# A minibinder against a Rhizobium STAS domain protein

This site poses a problem of mixed chemistry: exposed leucine, isoleucine and phenylalanine side chains lie among arginines and other polar groups. A binder has to cover the greasy surface without stranding the charges around it. The target is a STAS domain-containing protein from Rhizobium, and the 89-residue binder meets it mainly with two helices. All structures and changes in binding are computed, and no measurement confirms them.

Target: MDTPKQYYESINLPDSLGIRSVSELYSKFTAEFHERDTIVVNIPESAEADLSFIQLIESSRRQAKADGKTFKLSTPARGSVLKVLERAGFIESFDHEDSKFWLHKGV

Starting binder: DKKTVELEFKAESKNKGYLKEFLRTLKDLEDEDDDFDIDYENITKTGDTYSLSVELYMGESFADEISVFISLMKSMFGFVEVSFYVEEQ

A model of the two together, with the target as the first chain:
């Protein structure tokens, strides 16, 4: 196992987090999950996201739970990510665990 | 030349906002290249369920991105019921 500092502690995402980037992001997340038991993702405040990114995070979250791994966001959803969550109806459907994961509420 | 792929997506959700955001995400691909063209229908409602159909005509430039997006949507459970059909010519 190789332990570059970036992969050991957190994943810093680029500003473009939409469908044009989702294939590359998916590959990156898949590789990280093979190498780590704890994955923390840093979403830049200026990042522009769409539904494909939200789905990537949700899929990764479910996979990590199934594998007994820890998957977290370093900050609560904000900016473009929060707007997509609101527009797509995720917020209104959140249970307690969803709110803790996405919004850091109940901590 | 590149093979043209025709994709037909039929999606259902109890949340109309999800389907609108699905369409918005696909439309971000329309702004870029000559080898992507989208032809879609409006969201309709039957009972408590909203439905849409979208047809895409594209080269292979965004095939991977769309394939991953569909795969991620199919892995979701509890928000959205989604069926995707791929037609190749």
């Amino acid at each position: 196992m190789d332990t570059p500092k970036q992969y050991y502690e957190s994943i810093n995402l680029p500003d473009s987090l939409g469908i044009r980037s989702v294939s590359e992001l998916y590959s990156k997340f898949t590789a990280e999950f093979h190498e780590r038991d704890t994955i923390v993702v840093n979403i830049p405040e200026s990042a522009e996201a769409d539904l494909s990114f939200i789905q990537l995070i949700e899929s990764s979250r479910r996979q990590a739970k199934a594998d007994g791994k820890t998957f977290k966001l370093s900050t609560p959803a904000r900016g473009s990510v929060l707007k997509v969550l609101e527009r797509a109806g995720f917020i209104e459907s959140f249970d307690h665990e969803d709110s803790k994961f996405w919004l850091h509420k109940g901590v | 030349d590149k093979k043209t792929v025709e994709l037909e997506f039929k999606a259902e959700s109890k949340n109309k906002g999800y389907l609108k955001e699905f369409l918005r995400t696909l439309k971000d691909l329309e702004d870029e290249d000559d080898d992507f063209d989208i032809d879609y229908e409006n969201i309709t409602k039957t009972g408590d369920t909203y439905s849409l159909s979208v047809e895409l005509y594209m080269g292979e430039s965004f095939a991977d991105e769309i394939s991953v997006f569909i795969s991620l949507m199919k892995s979701m459970f509890g928000f959205v019921e989604v069926s995707f059909y791929v037609e190749e010519q």

Each trial mutates the working design, the best so far, and is compared with it. Residues belong to the binder unless identified as the target's.

## Helix 1 and nearby loops

Trial 1 makes Y18F and L29I in helix 1. Tyr18 packs against target Leu51, Gln55 and Phe90 and hydrogen-bonds to that glutamine; Leu29 covers target Ile19 and Arg20. The result is a predicted loss. Phe18 lacks the hydroxyl and loses the bond, while Ile29 no longer reaches the arginine. Either could contribute.

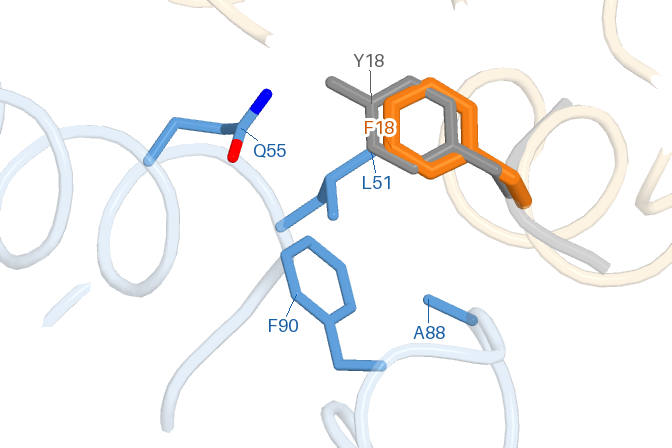
Y18F beside target Leu51, Gln55, Ala88 and Phe90, with the old side chain gray, the new one orange and target residues blue. Each close-up shows one of several predicted models, with close polar atoms joined by dashes; the text follows the consensus of the predictions, so the two can differ.

Trial 2 combines L29M with the loop mutations N15Q and F77L. Leu29 rests on target Ile19 and Arg20, Asn15 grazes the target around Ala88, and Phe77 brushes target Arg62. A large predicted loss follows. Met29 keeps the isoleucine contact, Gln15 finds no steady partner, and Thr25 loses its hydrogen bond to the target backbone. These modest shifts hardly explain the size.

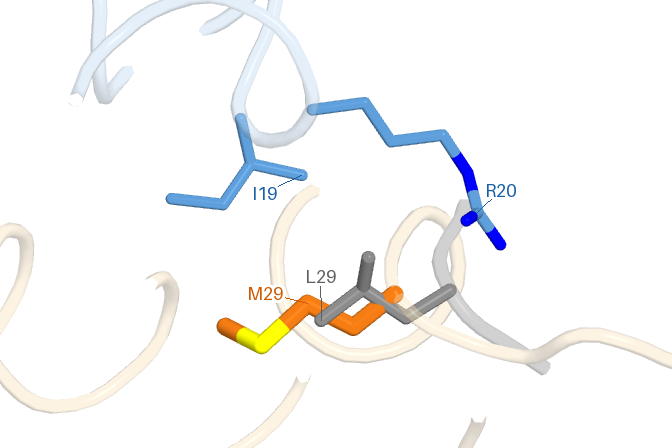
L29M beside target Ile19 and Arg20.

## Helix 2 and the surrounding rim

Trial 3 introduces L7I, V68L and S75R. Leu7, in strand 1, has no steady target contact; in helix 2, Val68 meets target Val22, Ser23 and Tyr26, and Ser75 skims target Ser59. Together they give a predicted gain, and all three enter the working design. Leu68 retains the valine and serine contacts, while Arg75 hydrogen-bonds to the tyrosine. Arginine's reach may help, though no mutation is isolated.

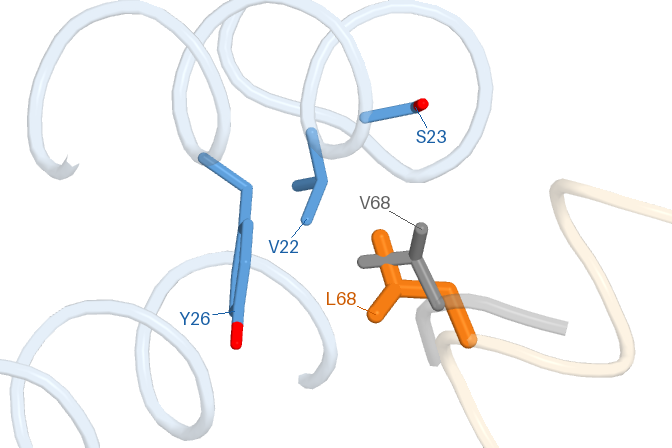
V68L beside target Val22, Ser23 and Tyr26.

Trial 4 pairs S13A with L68K. Ser13, in strand 1, now hydrogen-bonds to target Glu92, and Leu68 lies on target Val22 and Ser23. The predicted loss is large. Ala13 loses its partner, and Lys68 bonds to the serine but leaves the valine. A charge probably suits this partly nonpolar patch poorly.

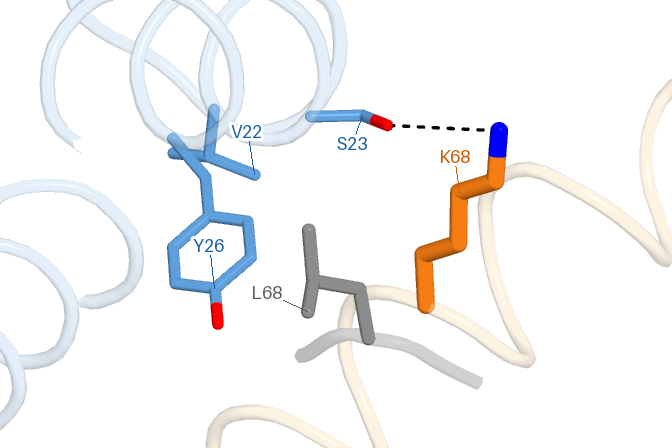
L68K beside target Val22, Ser23 and Tyr26.

Trial 5 tests G17N and T25V in helix 1, with D33Y in a loop. Gly17 sits lightly against target Arg87 and Ala88. Thr25 touches target Ile19 and Asp50 and bonds to the target Leu51 backbone; Asp33 forms a salt bridge with target Arg20. This brings a predicted loss. Asn17 packs on the alanine, but Val25 offers only packing and Tyr33 replaces the bridge with a hydrogen bond, perhaps a poor exchange on this polar rim.

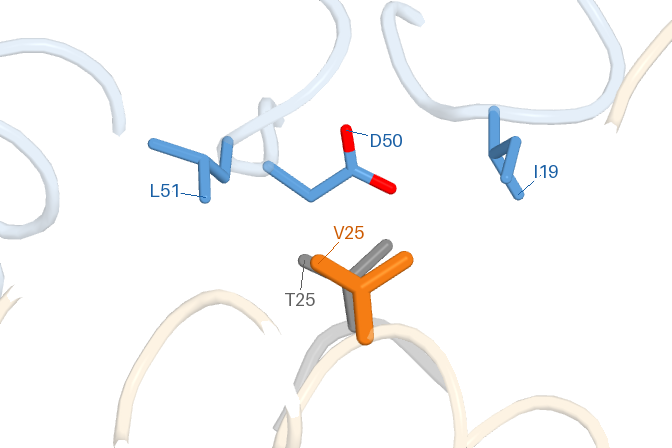
T25V beside target Ile19, Asp50 and Leu51.

Trial 6 makes R24V, F69L and R75V. Arg24 packs against target Arg87 despite their like charges, Phe69 spans target Ile19, Leu51, Ser52 and Gln55, and Arg75 bonds to target Tyr26. A large loss is predicted. Both valines are left with little or no contact, and Leu69 misses the isoleucine and leucine. The smaller side chains seem to leave too much uncovered.

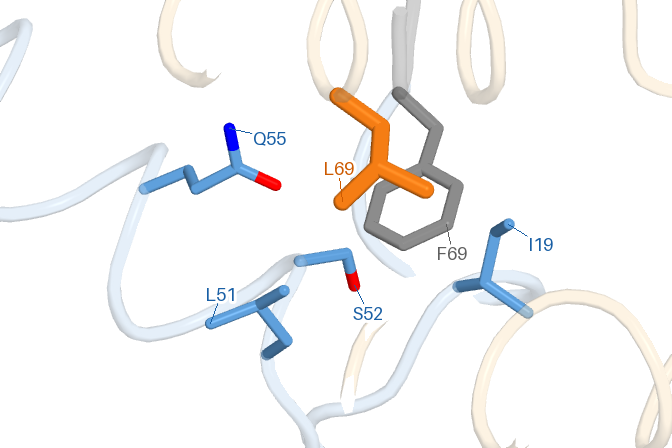
F69L beside target Ile19, Leu51, Ser52 and Gln55.

## Around the target's Arg87 and Arg20

Trial 7 combines E21K, R24Q and L68K. Glu21, in helix 1, packs against target Leu51, Val84 and Ala88 and forms a salt bridge with target Arg87. Arg24 touches the same arginine, and Leu68 covers target Val22 and Ser23. The outcome is a large predicted loss, with no reliable placement of the binder. Reversing the charge at 21 could contribute, although Lys68 already accompanied a loss.

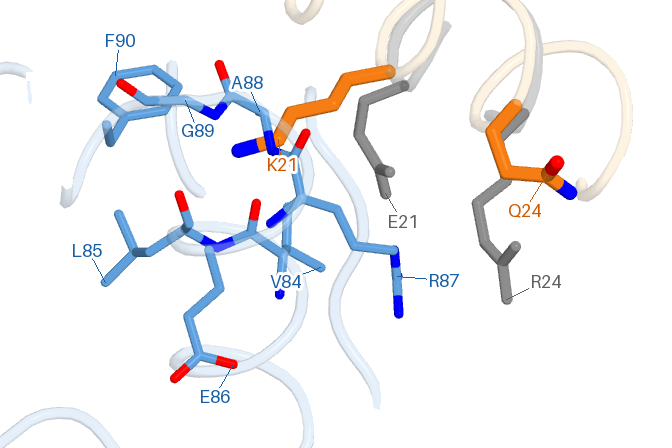
E21K and R24Q laid onto the earlier design's pose, beside target Val84 through Phe90.

Trial 8 makes F62Y and I66M in helix 2, where Phe62 leans on target Arg20 and Ile66 just reaches target Ile19. The pair produces a predicted loss. Both replacements keep these contacts, but Glu65 loses its salt bridge to the arginine, which may be the cost.

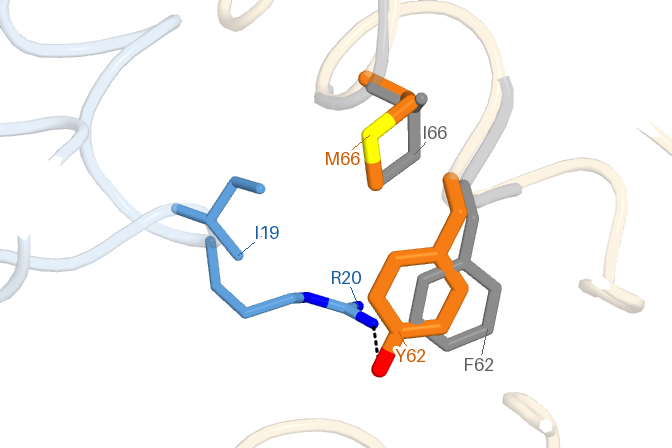
F62Y and I66M beside target Ile19 and Arg20.

Trial 9 brings together Y18S, E21Y and F69L. All three original residues touch target Leu51; Tyr18 also bonds to target Gln55, and Glu21 pairs with target Arg87. Again the predicted loss is large, and the binding geometry is uncertain. Removing two central rings and an acid plausibly undermines packing and charge pairing at once.

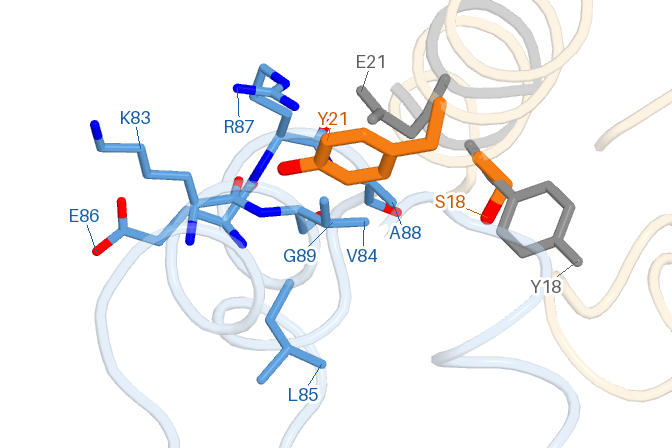
E21Y and Y18S laid onto the earlier design's pose, beside target Lys83 through Gly89.

Trial 10 tests E21R, L29M and L72T. Glu21 pairs with target Arg87, Leu29 meets target Ile19 and Arg20, and Leu72, in helix 2, rests on target Gln55 and Leu56. They give a large predicted loss and no dependable model of the complex. Arg21 would face a like charge, and Thr72 would offer less nonpolar surface.

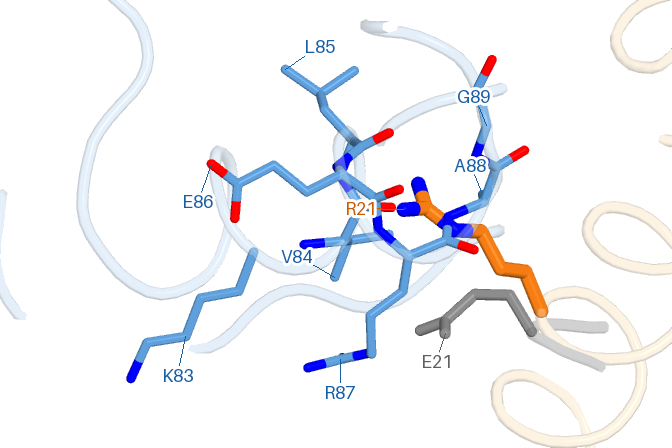
E21R laid onto the earlier design's pose, beside target Lys83 through Gly89.

## Around the target's Leu51 to Arg62

Trial 11 makes L29F, L68K and M76E. Leu29 touches target Ile19 and Arg20, Leu68 touches target Val22 and Ser23, and Met76, in the loop after helix 2, contacts target Gln55, Glu58, Arg62 and Phe90. A large predicted loss results. Phe29 keeps its partners, but Lys68 only brushes the serine, and Glu76 forms a salt bridge to target Arg62 while leaving the phenylalanine. The new bridge apparently cannot offset the lost packing.

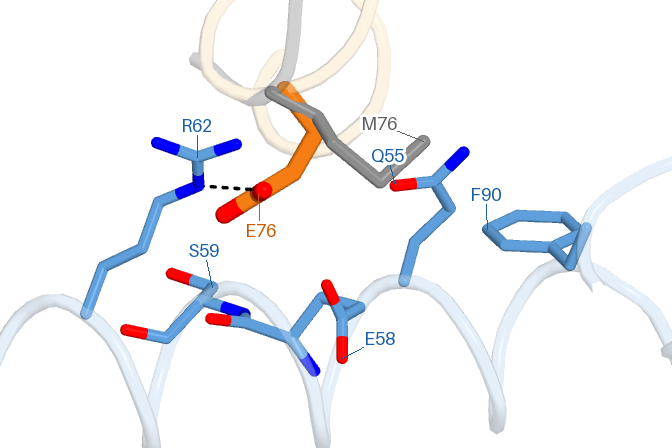
M76E beside target Gln55, Glu58, Ser59, Arg62 and Phe90.

Trial 12 pairs E21G with F22M. These helix 1 neighbors both contact target Leu51, and Glu21 also bridges to target Arg87. The prediction is a large loss, without a trustworthy pose. Glycine adds no charge and may loosen the helix. Like every other replacement at 21, it removes the acid, the likeliest shared problem.

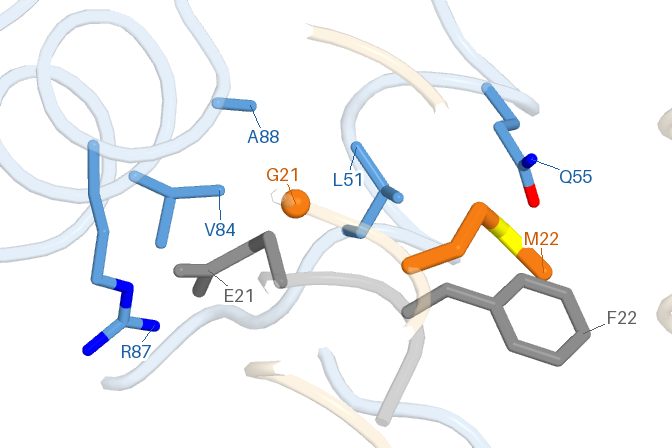
E21G and F22M beside target Leu51, Gln55, Val84, Arg87 and Ala88.

Trial 13 combines Y18F, T25Q and M76A. Tyr18 bonds to target Gln55, Thr25 touches target Ile19 and Asp50, and Met76 stretches between target Glu58 and Phe90. This is another large predicted loss. Phe18 packs well but lacks the bond to the glutamine, Gln25 bonds to the target backbone but leaves the isoleucine, and Ala76 touches only target Gln55. Lost coverage probably contributes.

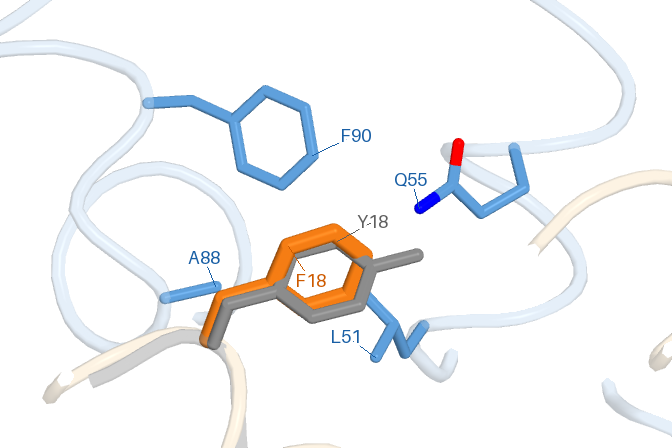
Y18F beside target Leu51, Gln55, Ala88 and Phe90.

Trial 14 makes S61D in helix 2 and F77P in the following loop. Ser61 and Phe77 only graze target Arg20 and Arg62, respectively. A gain is predicted, and the working design takes both. Asp61 still makes little contact, while Pro77 settles on target Glu58. Asn15 gains a hydrogen bond to the target Ala88 backbone, though Ser13 and Thr25 lose their bonds. Proline may steady the loop and aspartate may attract the nearby arginine, but their effects are not separated.

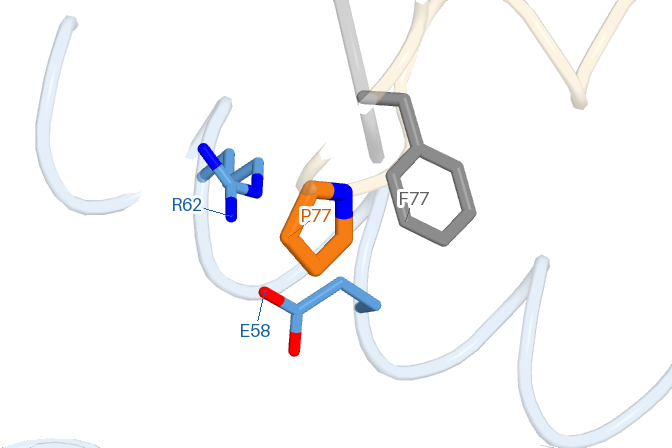
F77P beside target Glu58 and Arg62, with the old binder laid onto the new pose.

## The Asn15 loop and the middle of helix 2

Trial 15 tests N15L and F69H. Asn15 bonds to the target Ala88 backbone, and Phe69 covers target Ile19, Leu51, Ser52 and Gln55. They incur a large predicted loss. Leu15 has no steady contact, and His69 bonds to the glutamine but misses the isoleucine. A polar ring probably fits this greasy spot less well.

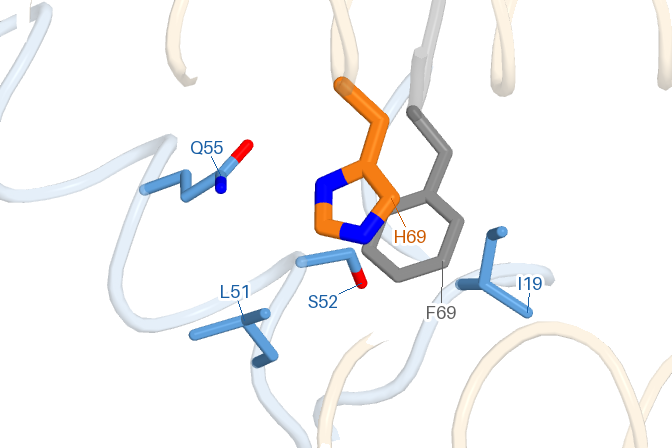
F69H beside target Ile19, Leu51, Ser52 and Gln55.

Trial 16 makes F22M, F62I and F69M. Phe22 touches target Leu51, Phe62 touches target Arg20, and Phe69 spans the patch between target Ile19 and Gln55. A predicted loss follows. Met22 and Ile62 keep their partners, whereas Met69 loses the leucine and glutamine. Hydrophobicity alone seems insufficient without the ring's breadth.

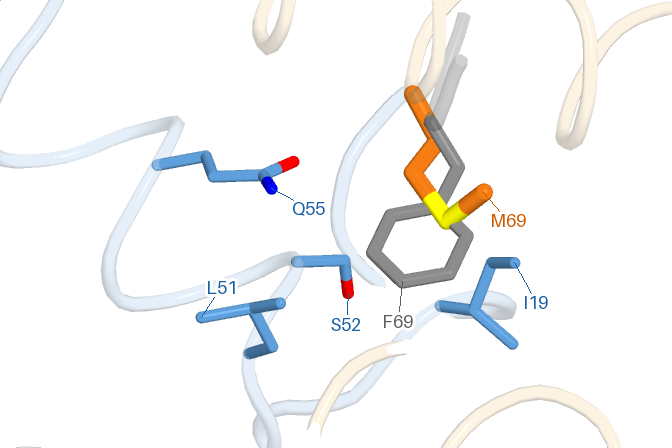
F69M beside target Ile19, Leu51, Ser52 and Gln55.

Trial 17 pairs N15H with G17N. Asn15 bonds to the backbone of target Ala88, a residue that Gly17 lightly brushes. The loss predicted here is large. Asn17 packs against the alanine, but His15 has no steady partner, suggesting that the added packing does not replace the amide's bond.

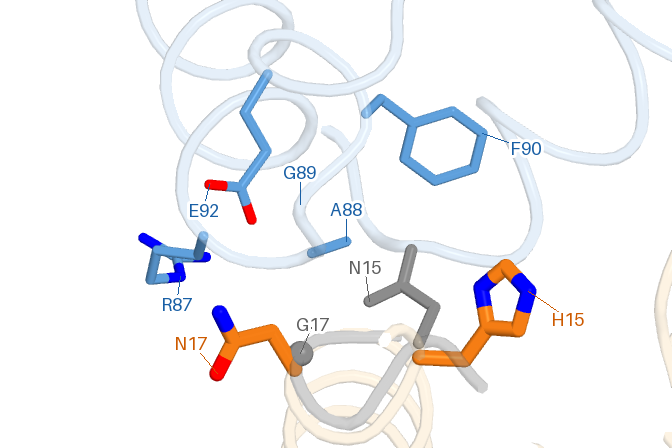
G17N and N15H beside target Arg87, Ala88, Gly89, Phe90 and Glu92.

Trial 18 combines N15V, F62A and F69K. Asn15 bonds to target Ala88, Phe62 rests on target Arg20, and Phe69 covers the patch around target Leu51. A large predicted loss comes with a shifted pose. Val15 and Ala62 lose contact, Lys69 touches only target Ile19, and Glu65 loses its salt bridge. A charge in the nonpolar center is a likely contributor.

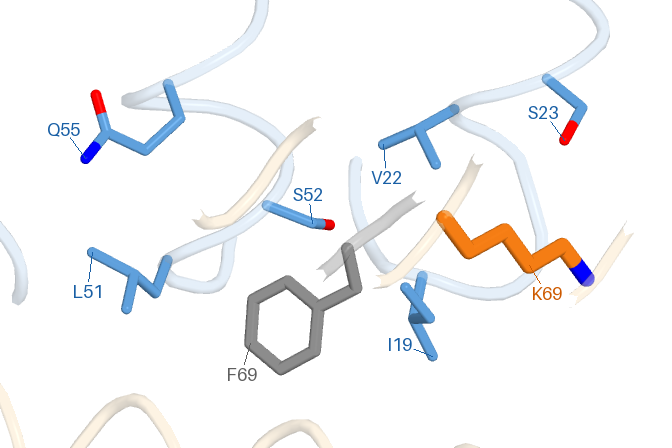
F69K beside target Ile19, Val22, Ser23, Leu51, Ser52 and Gln55.

Trial 19 makes N15H and D33L. Asn15 bonds to target Ala88, while Asp33 now only skims target Arg20. The result is a large predicted loss. Leu33 remains marginal, and His15 merely grazes target Ser93. Both His15 variants fare poorly with different companions, which points toward position 15.

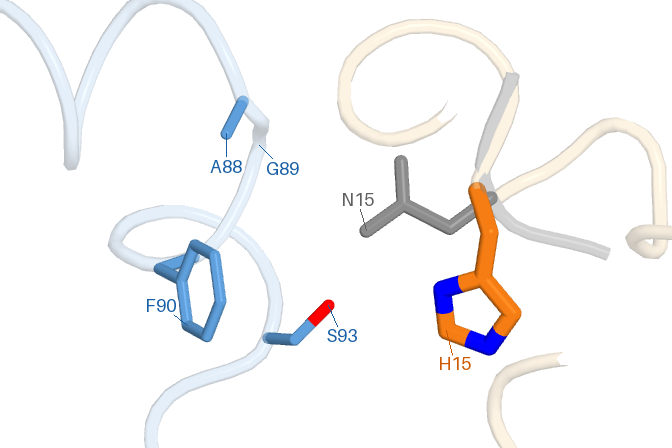
N15H beside target Ala88, Gly89, Phe90 and Ser93.

## The whole interface

The best design comes from trial 14 and carries L7I, S61D, V68L, S75R and F77P. It shows a large predicted gain over the start, with a confidently modelled interface.

Final binder: DKKTVEIEFKAESKNKGYLKEFLRTLKDLEDEDDDFDIDYENITKTGDTYSLSVELYMGEDFADEISLFISLMKRMPGFVEVSFYVEEQ

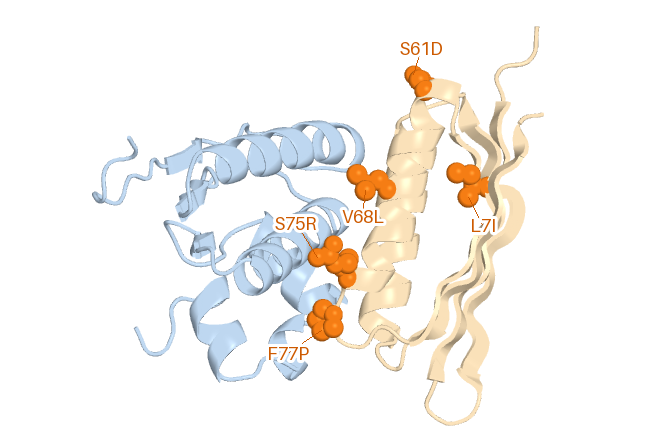
The final complex, with the target pale blue, the binder pale orange and side chains that differ from the start as orange spheres.

Since mutations came in groups, preferences at single positions are inferences. The predictions favor an aromatic center around target Leu51: Phe22, Phe69 reaching across to target Ile19, and Tyr18 with its hydroxyl available to target Gln55. Leu29, Leu68, Leu72 and Met76 extend the nonpolar cover.

At the rim, they favor acids facing the target's arginines, with Glu21 at target Arg87 and Glu65 at target Arg20, where Phe62 also packs. Asn15 supplies a short amide for the target Ala88 backbone. Arg75 offers a long hydrogen-bond donor, now reaching target Ser59 and Gln63, and Pro77 rests on target Glu58.

The predictions argue against removing the acid at 21, replacing the amide at 15, shrinking the central rings, putting lysine at 68 or 69, or trading Met76's packing for a charge.